Engineer: The target is a muconolactone isomerase domain-containing protein from Streptomyces, possibly one domain of it: MSQPPKTSVLAVFATTPHTTEDDIAKVVGAELAHVKELVDAGVIDRGYHRTDRRGAVLLVNAETTDAAKEILDDLPAVKAGVIELASIIPLVPLPLPQG
The starting binder is a nanobody: QVQLVESGGGSVQAGGSLRLSCAASGNTDIIYIMGWFRQAPGKEREGVAALSTILGSTYYADSVKGRFTVSLDNAKNTVYLQMNSLKPEDTALYYCAASSDYWIPITIDPSDYNYWGQGTQVTVSA

In silico complex, binder last:
């Protein structure tokens, strides 16, 4: 019997317009602590720097985009208006051919 | 509330070596990248080397690759710049800098750094 595919959520962040390095410095300590809690809890699976602009991409273990947004809206950098969610995409695994 | 204090500058003949140190104090938990920059008289400040405090990865300007090595002692919150095979064109005021920007990859662009030391002079004579 097959199981339904596990849902993940890809969250694409960008720093907000006019965010300064001083704005970042004020929140980064709290942000790292909160992100660590989510990683330890298995909520955040992976994180990436963006090379197209300042920001991040997170892969979140959540059933729906609404559930992921509730988690991500609680991030200190989001609450402070330093970073914003630019895109949120629900995902299921894509089987890849093995070599 | 991060303070950076450089040391180890001085005068040396071409071909010589110097080791710079940068001690970080204050709220060092927010430091994500540490870098070395230099400014010669009449020139713009330029990046020399950088190190990620989390990943340990390094990045070097082309002009110093193979001659300079950046390293970190986490227990002392101190970054080092080992400068070998020094040339007269390496003469400059050398700055330690730090970035708390969690949302960028490693860089030697001075605009990405928000904490700066006062600098230590390196003079290389022919």
């Amino acid at each position: 019997m097959s199981q339904p595919p596990k849902t993940s959520v890809l969250a694409v962040f960008a720093t907000t317009p006019h965010t300064t390095e001083d704005d970042i410095a004020k929140v980064v300590g709290a942000e790292l602590a909160h992100v660590k809690e989510l990683v330890d809890a298995g909520v955040i699976d992976r994180g990436y720097h963006r090379t197209d602009r300042r920001g991040a991409v997170l892969l979140v273990n959540a059933e729906t985009t609404d559930a992921a947004k509730e988690i991500l809206d609680d991030l200190p950098a989001v609450k402070a208006g330093v970073i914003e969610l630019a895109s949120i995409i629900p995902l299921v695994p894509l089987p890849l051919p093995q070599g | 509330q991060v303070q950076l204090v450089e040391s180890g500058g001085g005068s040396v003949q071409a071909g010589g070596s110097l080791r710079l140190s940068c001690a970080a104090s204050g709220n060092t938990d927010i430091i994500y990248i540490m870098g070395w920059f230099r400014q010669a008289p009449g020139k713009e400040r330029e990046g020399v080397a950088a190190l990620s405090t989390i990943l340990g990865s390094t990045y070097y300007a082309d002009s110093v690759k193979g001659r300079f090595t950046v390293s970190l002692d986490n227990a002392k919150n101190t970054v080092y710049l080992q400068m070998n095979s020094l040339k007269p064109e390496d003469t400059a005021l050398y700055y330690c800098a730090a970035s708390s920007d969690y949302w960028i990859p490693i860089t030697i662009d001075p605009s990405d750094y928000n904490y700066w030391g006062q600098g230590t002079q390196v003079t290389v004579s022919a």
Residues are counted straight along each chain, not by an antibody scheme. Where on the target does the binder sit?

Analyst: The modelled site combines helix residues (Glu21, Ile24, Ala25, Val27, Val28, Gly29, Glu31, Leu32, Ala77), strand residues (Thr15, Gly55, Ala56, Ile83) and loop residues (His49, Arg50, Thr51, Arg54, Val82). It is part greasy, part charged. All of this is computed, not measured: the structures are models, and each change in binding is read from how a structure prediction model rates that variant's interface. For the starting binder, the model finds no placement it trusts.

Engineer: The first trial makes two replacements in CDR3, D112R and Y115W. One reverses a charge; the other swaps aromatics. What happens?

Analyst: Binding is predicted to stay about the same, so the parent sequence is unchanged. Neither version has a trustworthy placement, so the contacts cannot show whether the two replacements do nothing or offset each other.

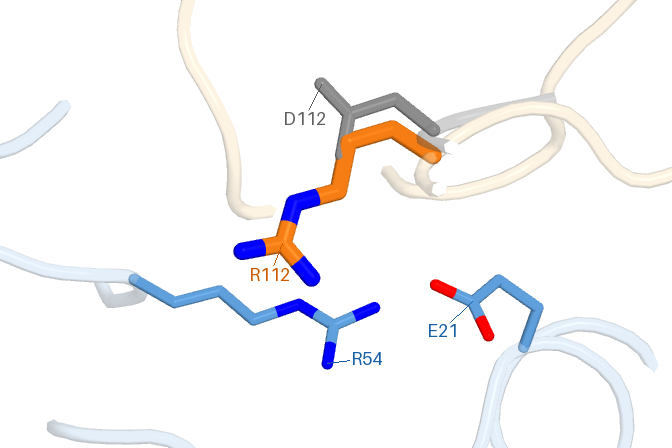
Close-up of D112R, with the old side chain in gray, the new one in orange and target residues Glu21 and Arg54 in blue. These views use one predicted model apiece and draw its polar contacts as dashes; only those that persist from model to model count as bonds in the text.

Engineer: The next trial is D101F, also in CDR3, trading a small acid for a large aromatic ring.

Analyst: This variant is less likely to bind, by the model, and the parent sequence keeps Asp101. With no reliable placement before or after, the loss has no contact-level explanation yet.

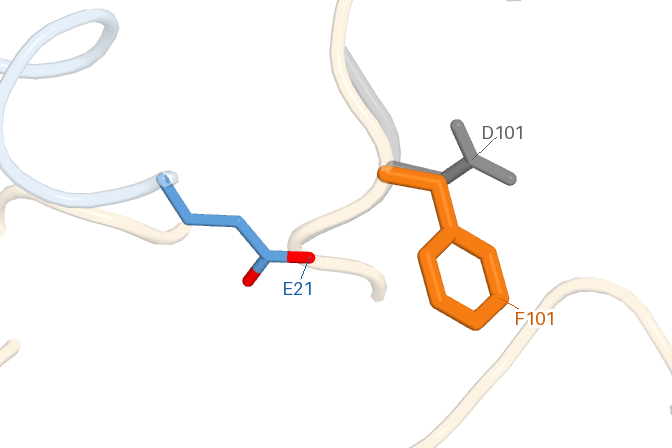
Close-up of D101F, the old binder laid onto the new pose, with target residue Glu21.

Engineer: Now three CDR3 replacements together: S100E, Y113S and Y115V. They add an acid and remove two aromatic rings.

Analyst: The trio is predicted to diminish binding, and none of it is carried forward. The replacements are not separated and the placement remains uncertain, so no single one can be blamed.

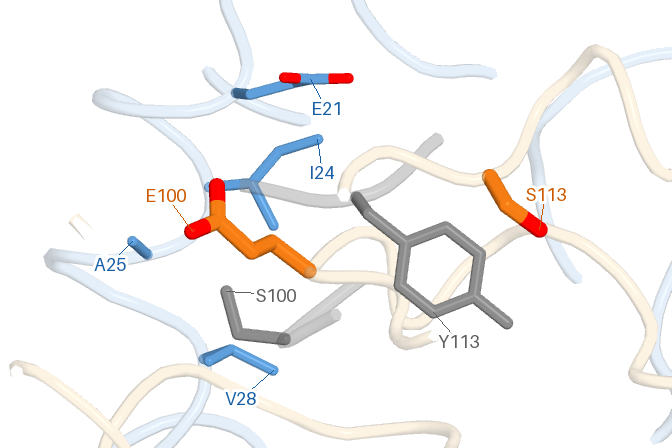
Close-up of S100E and Y113S, with target residues Glu21, Ile24, Ala25 and Val28.

Engineer: P105E puts a flexible, charged side chain where CDR3 has a rigid proline. How does it fare?

Analyst: It is expected to reduce affinity, so Pro105 stays. Losing proline's stiffness may matter, but that is only an inference, since no trusted contacts exist to test it.

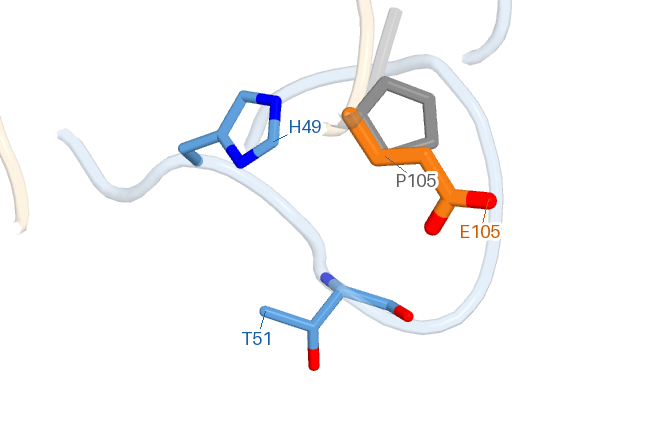
Close-up of P105E, the old binder laid onto the new pose, with target residues His49 and Thr51.

Engineer: The following trial is N114S, a shorter polar residue for a longer one, late in CDR3.

Analyst: N114S is predicted to boost binding, and it joins the parent sequence. The model now settles on a placement, in which Ser114 hydrogen-bonds to the target's Glu21 and lies against it. Asparagine can hydrogen-bond too, so serine's smaller size may be what suits this spot.

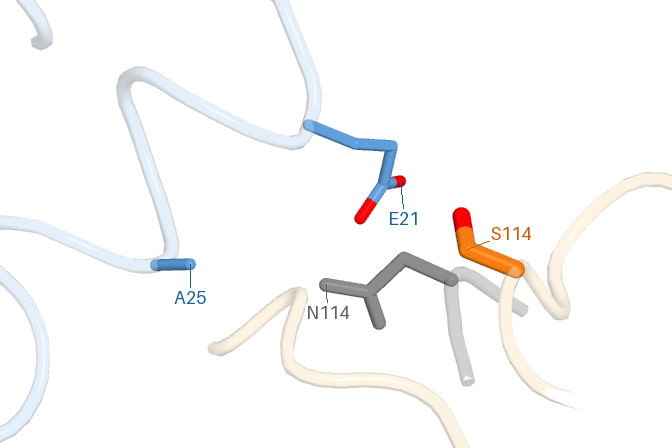
Close-up of N114S, with target residues Glu21 and Ala25.

Engineer: With Ser114 in place, D101E keeps the negative charge but lengthens the side chain.

Analyst: By the model, it is less likely to bind, and Asp101 remains. In the parent sequence, Asp101 forms a salt bridge with the target's Arg54, although the like-charged Glu21 is also close. The variant has no trusted placement. Perhaps the longer acid fits less well between those two charges.

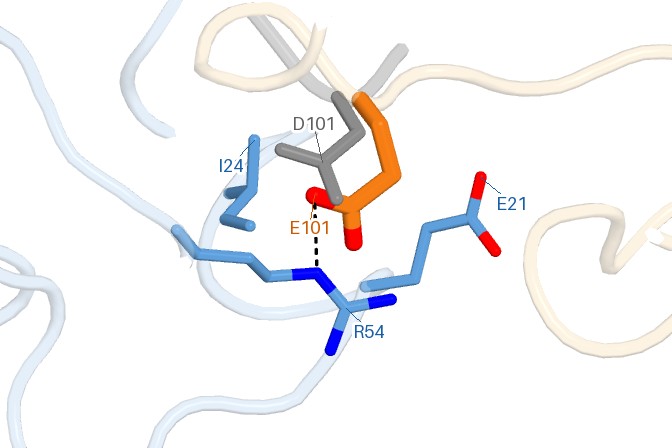
Close-up of D101E, with target residues Glu21, Ile24 and Arg54.

Engineer: Next come I54V in CDR2 and S100R in CDR3: a slightly smaller greasy residue, and a large positive one for a small polar one.

Analyst: Together they are expected to reduce affinity greatly, and both are dropped. Ile54 rests on the target's Leu32, while Ser100 hydrogen-bonds to Glu21; the variant shows no dependable contacts. Arginine's charge should attract Glu21, so its bulk may be the problem, but the trial does not separate it from I54V.

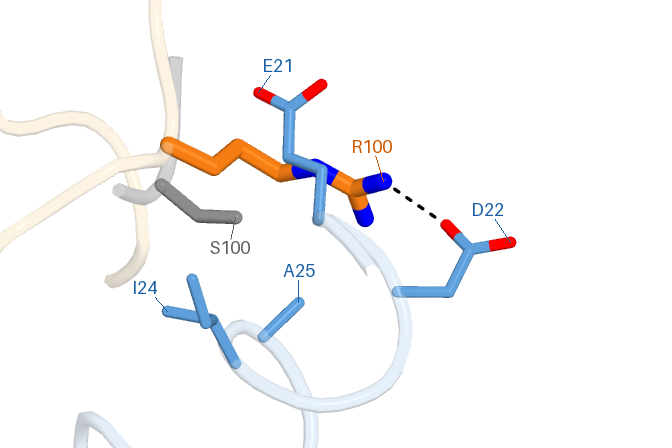
Close-up of S100R, with target residues Glu21, Asp22, Ile24 and Ala25.

Engineer: Another pair in CDR3 is S100F with D101Q. One adds a ring; the other removes a charge.

Analyst: The pair is predicted to diminish binding, so Ser100 and Asp101 stay. Phenylalanine cannot make the side-chain hydrogen bond that serine can offer Glu21, and neutral glutamine cannot form Asp101's salt bridge with Arg54. Either loss could contribute, but their shares are unknown.

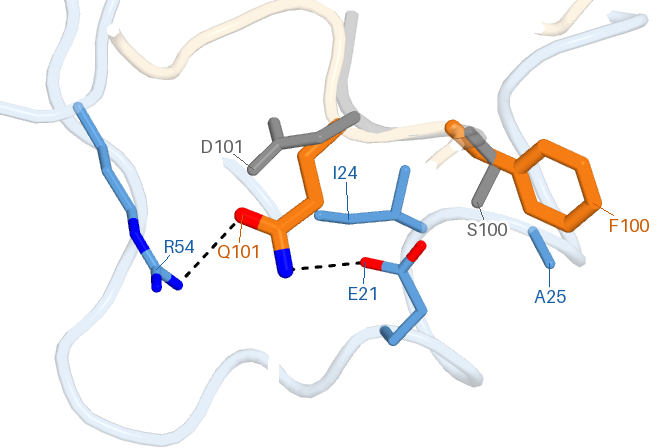
Close-up of S100F and D101Q, with target residues Glu21, Ile24, Ala25 and Arg54.

Engineer: Three CDR3 replacements follow: S100K, I104E and S114D. All three bring in charge.

Analyst: The model makes this variant far less likely to bind, and the parent sequence is kept. It puts at risk the hydrogen bonds of Ser100 and Ser114 to Glu21, and Ile104's contact with Arg54. Asp114 would probably be repelled by Glu21, though the trial does not isolate that effect.

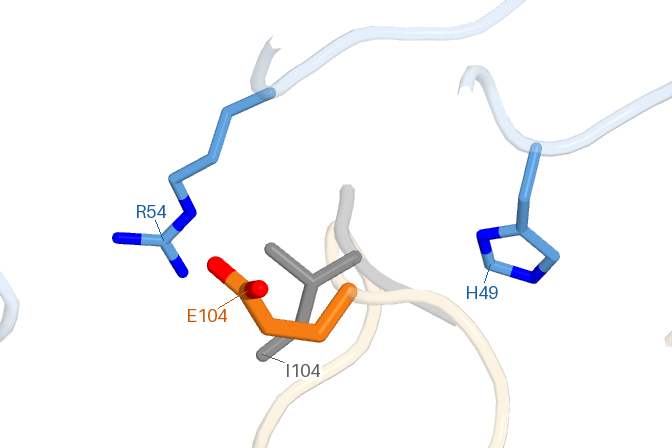
Close-up of I104E, with target residues His49 and Arg54.

Engineer: Y102F is a subtle one. It removes only a hydroxyl group from a CDR3 ring.

Analyst: Even so, it is predicted to diminish binding, and Tyr102 stays. That ring lies against the target's Val28, Glu31 and Leu32. No hydrogen bond from the hydroxyl is seen, so the contacts don't explain the loss.

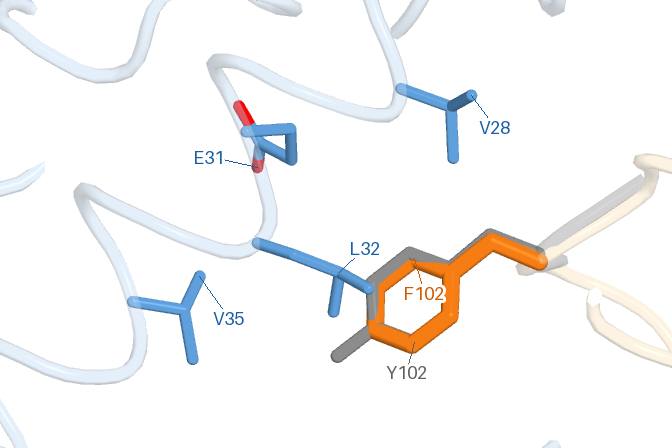
Close-up of Y102F, with target residues Val28, Glu31, Leu32 and Val35.

Engineer: The next trial combines Y32S in CDR1 with S100Y and W103S in CDR3.

Analyst: This combination is expected to reduce affinity severely, and nothing from it is retained. Trp103 covers Thr15, Ile24, Glu31, Gly55, Ala77, Val82 and Ile83, and its backbone hydrogen-bonds with the backbone of Gly55. Tyr32 only grazes His49. Serine is far too small to cover what tryptophan does, a likely cause of much of the damage, though the three replacements are not separated.

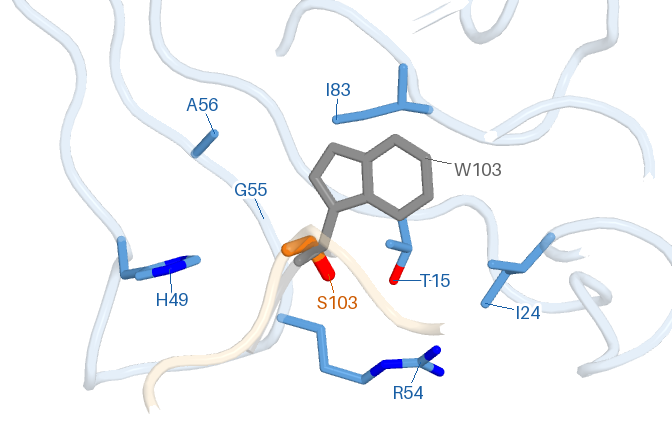
Close-up of W103S, the variant laid onto the earlier design's pose, with target residues Thr15, Ile24, His49, Arg54, Gly55, Ala56 and Ile83.

Engineer: Y32N tests CDR1 position 32 by itself, with a small polar side chain in place of the ring.

Analyst: Alone, it is less likely to bind, by the model, so Tyr32 stays. The aromatic ring seems to matter more than its slight contact with His49 suggests, and asparagine offers no comparable surface.

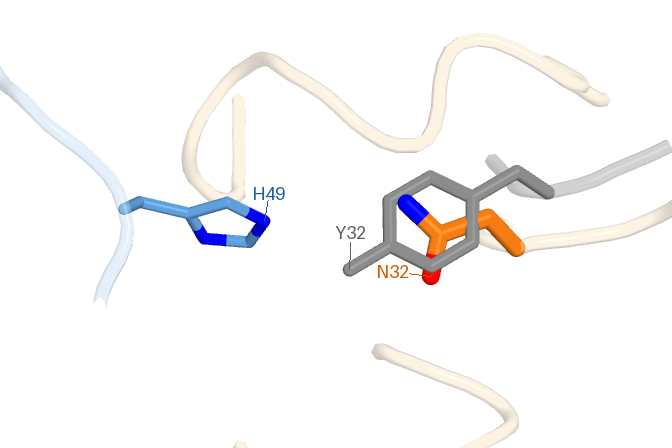
Close-up of Y32N, with target residue His49.

Engineer: I30D and Y32S in CDR1 are now joined by S114K in CDR3.

Analyst: Predicted binding falls sharply, and all three are left out. Ile30 sits on the target's Ala25 and Val28, a greasy surface where a charged aspartate is probably unwelcome. Ser114's contacts with Glu21 are no longer reliably seen either, and the trial cannot divide the blame.

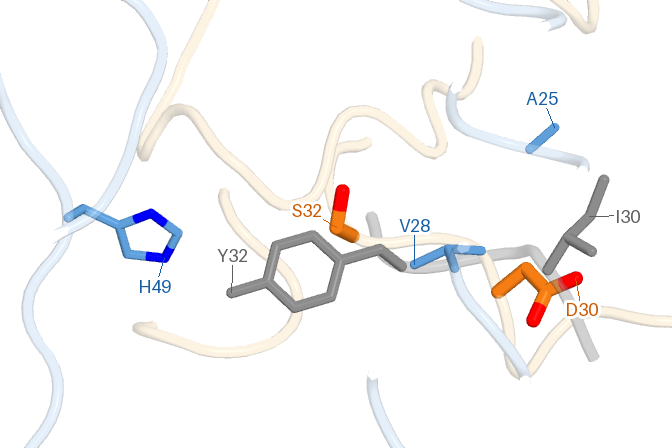
Close-up of I30D and Y32S, with target residues Ala25, Val28 and His49.

Engineer: Two neighbours in CDR3 change together: Y102M, a ring for a flexible greasy chain, and W103Y, a large ring for a smaller one.

Analyst: The pair is predicted to boost binding, and both enter the parent sequence. Met102 keeps Val28, Glu31 and Leu32 and adds Ile24. Tyr103 still covers Thr15, Ile24, Gly55 and Ile83, gains Arg54, and keeps the backbone pairing with Gly55, while giving up Glu31, Ala77 and Val82. Elsewhere, Tyr32 reaches Leu32, Ser99 hydrogen-bonds to Glu21 and Ser100 touches Ala25, though Ser114 no longer lies against Glu21. A better overall fit is a fair inference; which replacement drives it is unknown.

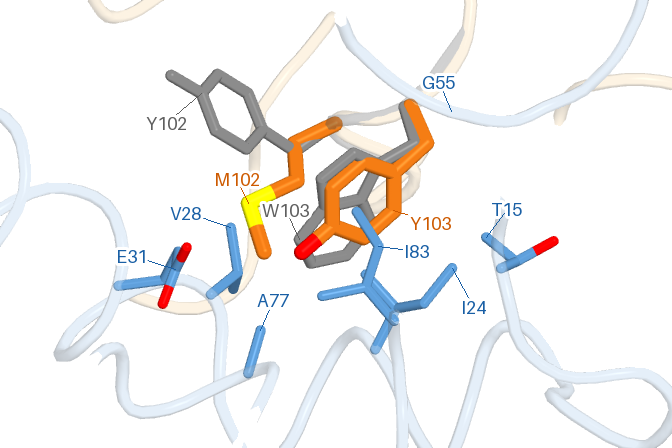
Close-up of W103Y and Y102M, with target residues Thr15, Ile24, Val28, Glu31, Gly55, Ala77 and Ile83.

Engineer: From that parent sequence, S52N in CDR2 is combined with S100A and I104K in CDR3.

Analyst: This variant is more likely to bind, by the model, and all three replacements are carried forward. Residue 52 has no steady target contact before or after. Ala100 loses serine's side-chain hydrogen bond to Glu21 but keeps the backbone one, and still touches Ala25. Lys104 keeps Ile104's backbone hydrogen bond to His49 and its contact with Arg54. The side-chain hydrogen bond at 100 thus looks dispensable, but the source of the gain is not isolated.

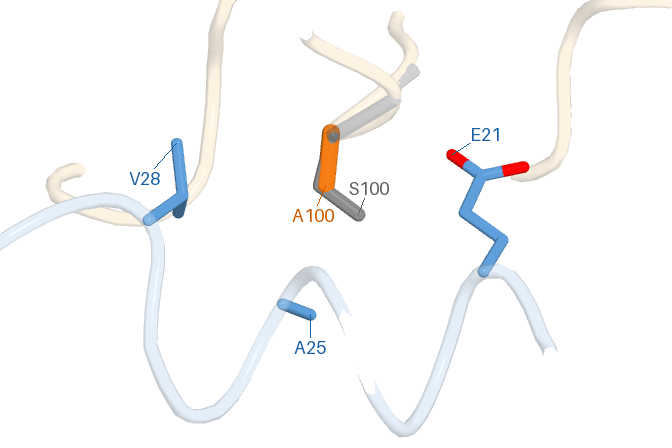
Close-up of S100A, with target residues Glu21, Ala25 and Val28.

Engineer: A100G then trims that CDR3 side chain to nothing but hydrogen.

Analyst: It is expected to reduce affinity, so Ala100 stays. Gly100 keeps the backbone hydrogen bond to Glu21 but loses the touch on Ala25. Ile30 also loses Val28, and Met102 loses Leu32. Alanine's small methyl group probably helps fill this spot.

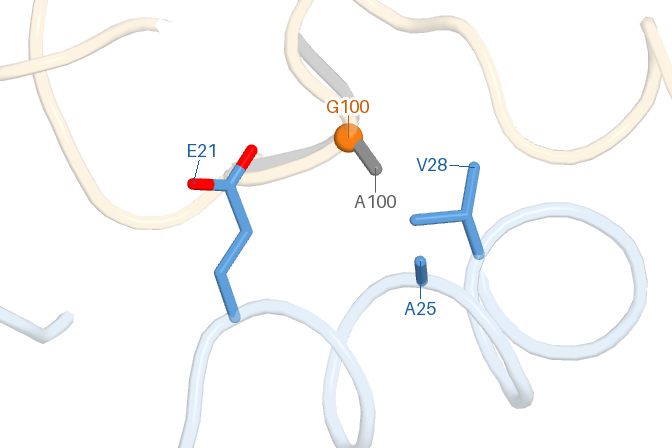
Close-up of A100G, with target residues Glu21, Ala25 and Val28.

Engineer: L55G does something similar in CDR2, removing a whole greasy side chain.

Analyst: L55G is predicted to enhance binding, and Gly55 joins the parent sequence. Neither leucine nor glycine has a steady contact with the target here, so the contacts leave the gain unexplained.

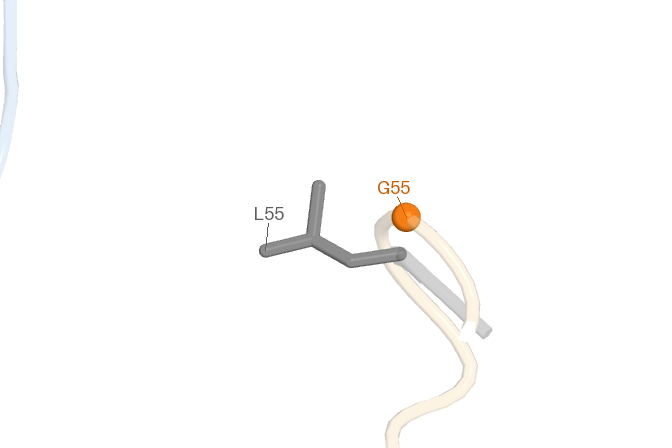
Close-up of L55G, where no target residue is close enough to be drawn.

Engineer: I30L in CDR1 and D112L in CDR3 come next, one reshaping a greasy side chain and the other replacing an acid with one.

Analyst: Together they are predicted to diminish binding, so Ile30 and Asp112 remain. Leu30 keeps Ala25 but loses Val28, and Leu112 loses a marginal touch on Glu21. Also gone are the hydrogen bonds to Glu21 from Ser99 and from the backbone of Ala100, and the one from Met102's backbone to His49. Leucine's different shape may suit the helix less well, but D112L could share the blame.

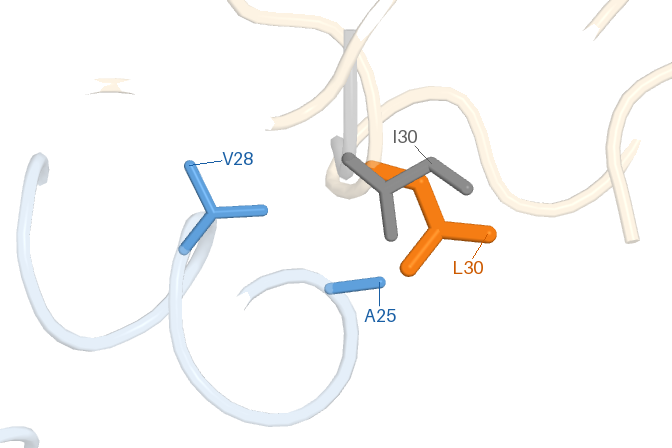
Close-up of I30L, with target residues Ala25 and Val28.

Engineer: Which sequence stands as the overall best, and how does it compare with the start?

Analyst: It is the parent sequence carrying S52N, L55G, S100A, Y102M, W103Y, I104K and N114S. Its binding is predicted to be far better than the start's, with moderate confidence in the modelled interface: QVQLVESGGGSVQAGGSLRLSCAASGNTDIIYIMGWFRQAPGKEREGVAALNTIGGSTYYADSVKGRFTVSLDNAKNTVYLQMNSLKPEDTALYYCAASADMYKPITIDPSDYSYWGQGTQVTVSA

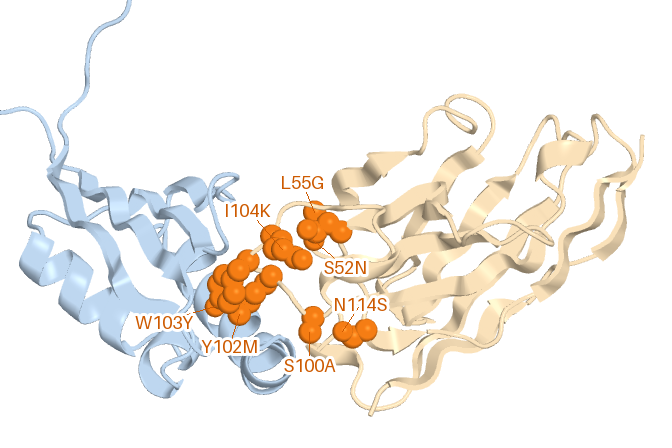
The whole final complex, with the target in pale blue, the binder in pale orange and the side chains that differ from the start as orange spheres.

Engineer: So what does this target want from a binder?

Analyst: The predictions favor greasy side chains over the helix surface formed by Ile24, Ala25, Val28 and Leu32. Ile30, Ile54 and Met102 serve there. Position 102 is choosy: methionine arrives in a winning pair, while phenylalanine alone does worse than tyrosine. Tyr32 also merits keeping, since asparagine alone hurts.

Position 103 favors a broad aromatic residue. Tryptophan and tyrosine both span Thr15, Ile24, Gly55 and Ile83, while serine appears only in a heavily losing trio.

Near Glu21, small residues are favored. Ser99 and Ser114 hydrogen-bond to it, and Ala100 does so through its backbone. Glycine at 100 is too little, and the larger residues tried there appear only in losing combinations. Acids at 100 or 114 are best avoided near Glu21, though that advice also rests on combinations.

Arg54 favors Asp101, whose salt bridge a longer acid does not improve on. Beside it, Lys104 is tolerated in a winning trio, and Pro105, which rests on His49, does better than glutamate.

Finally, residues without target contacts can still matter: L55G helps by itself, for reasons the contacts don't show. Whether any of these designs truly binds remains unknown.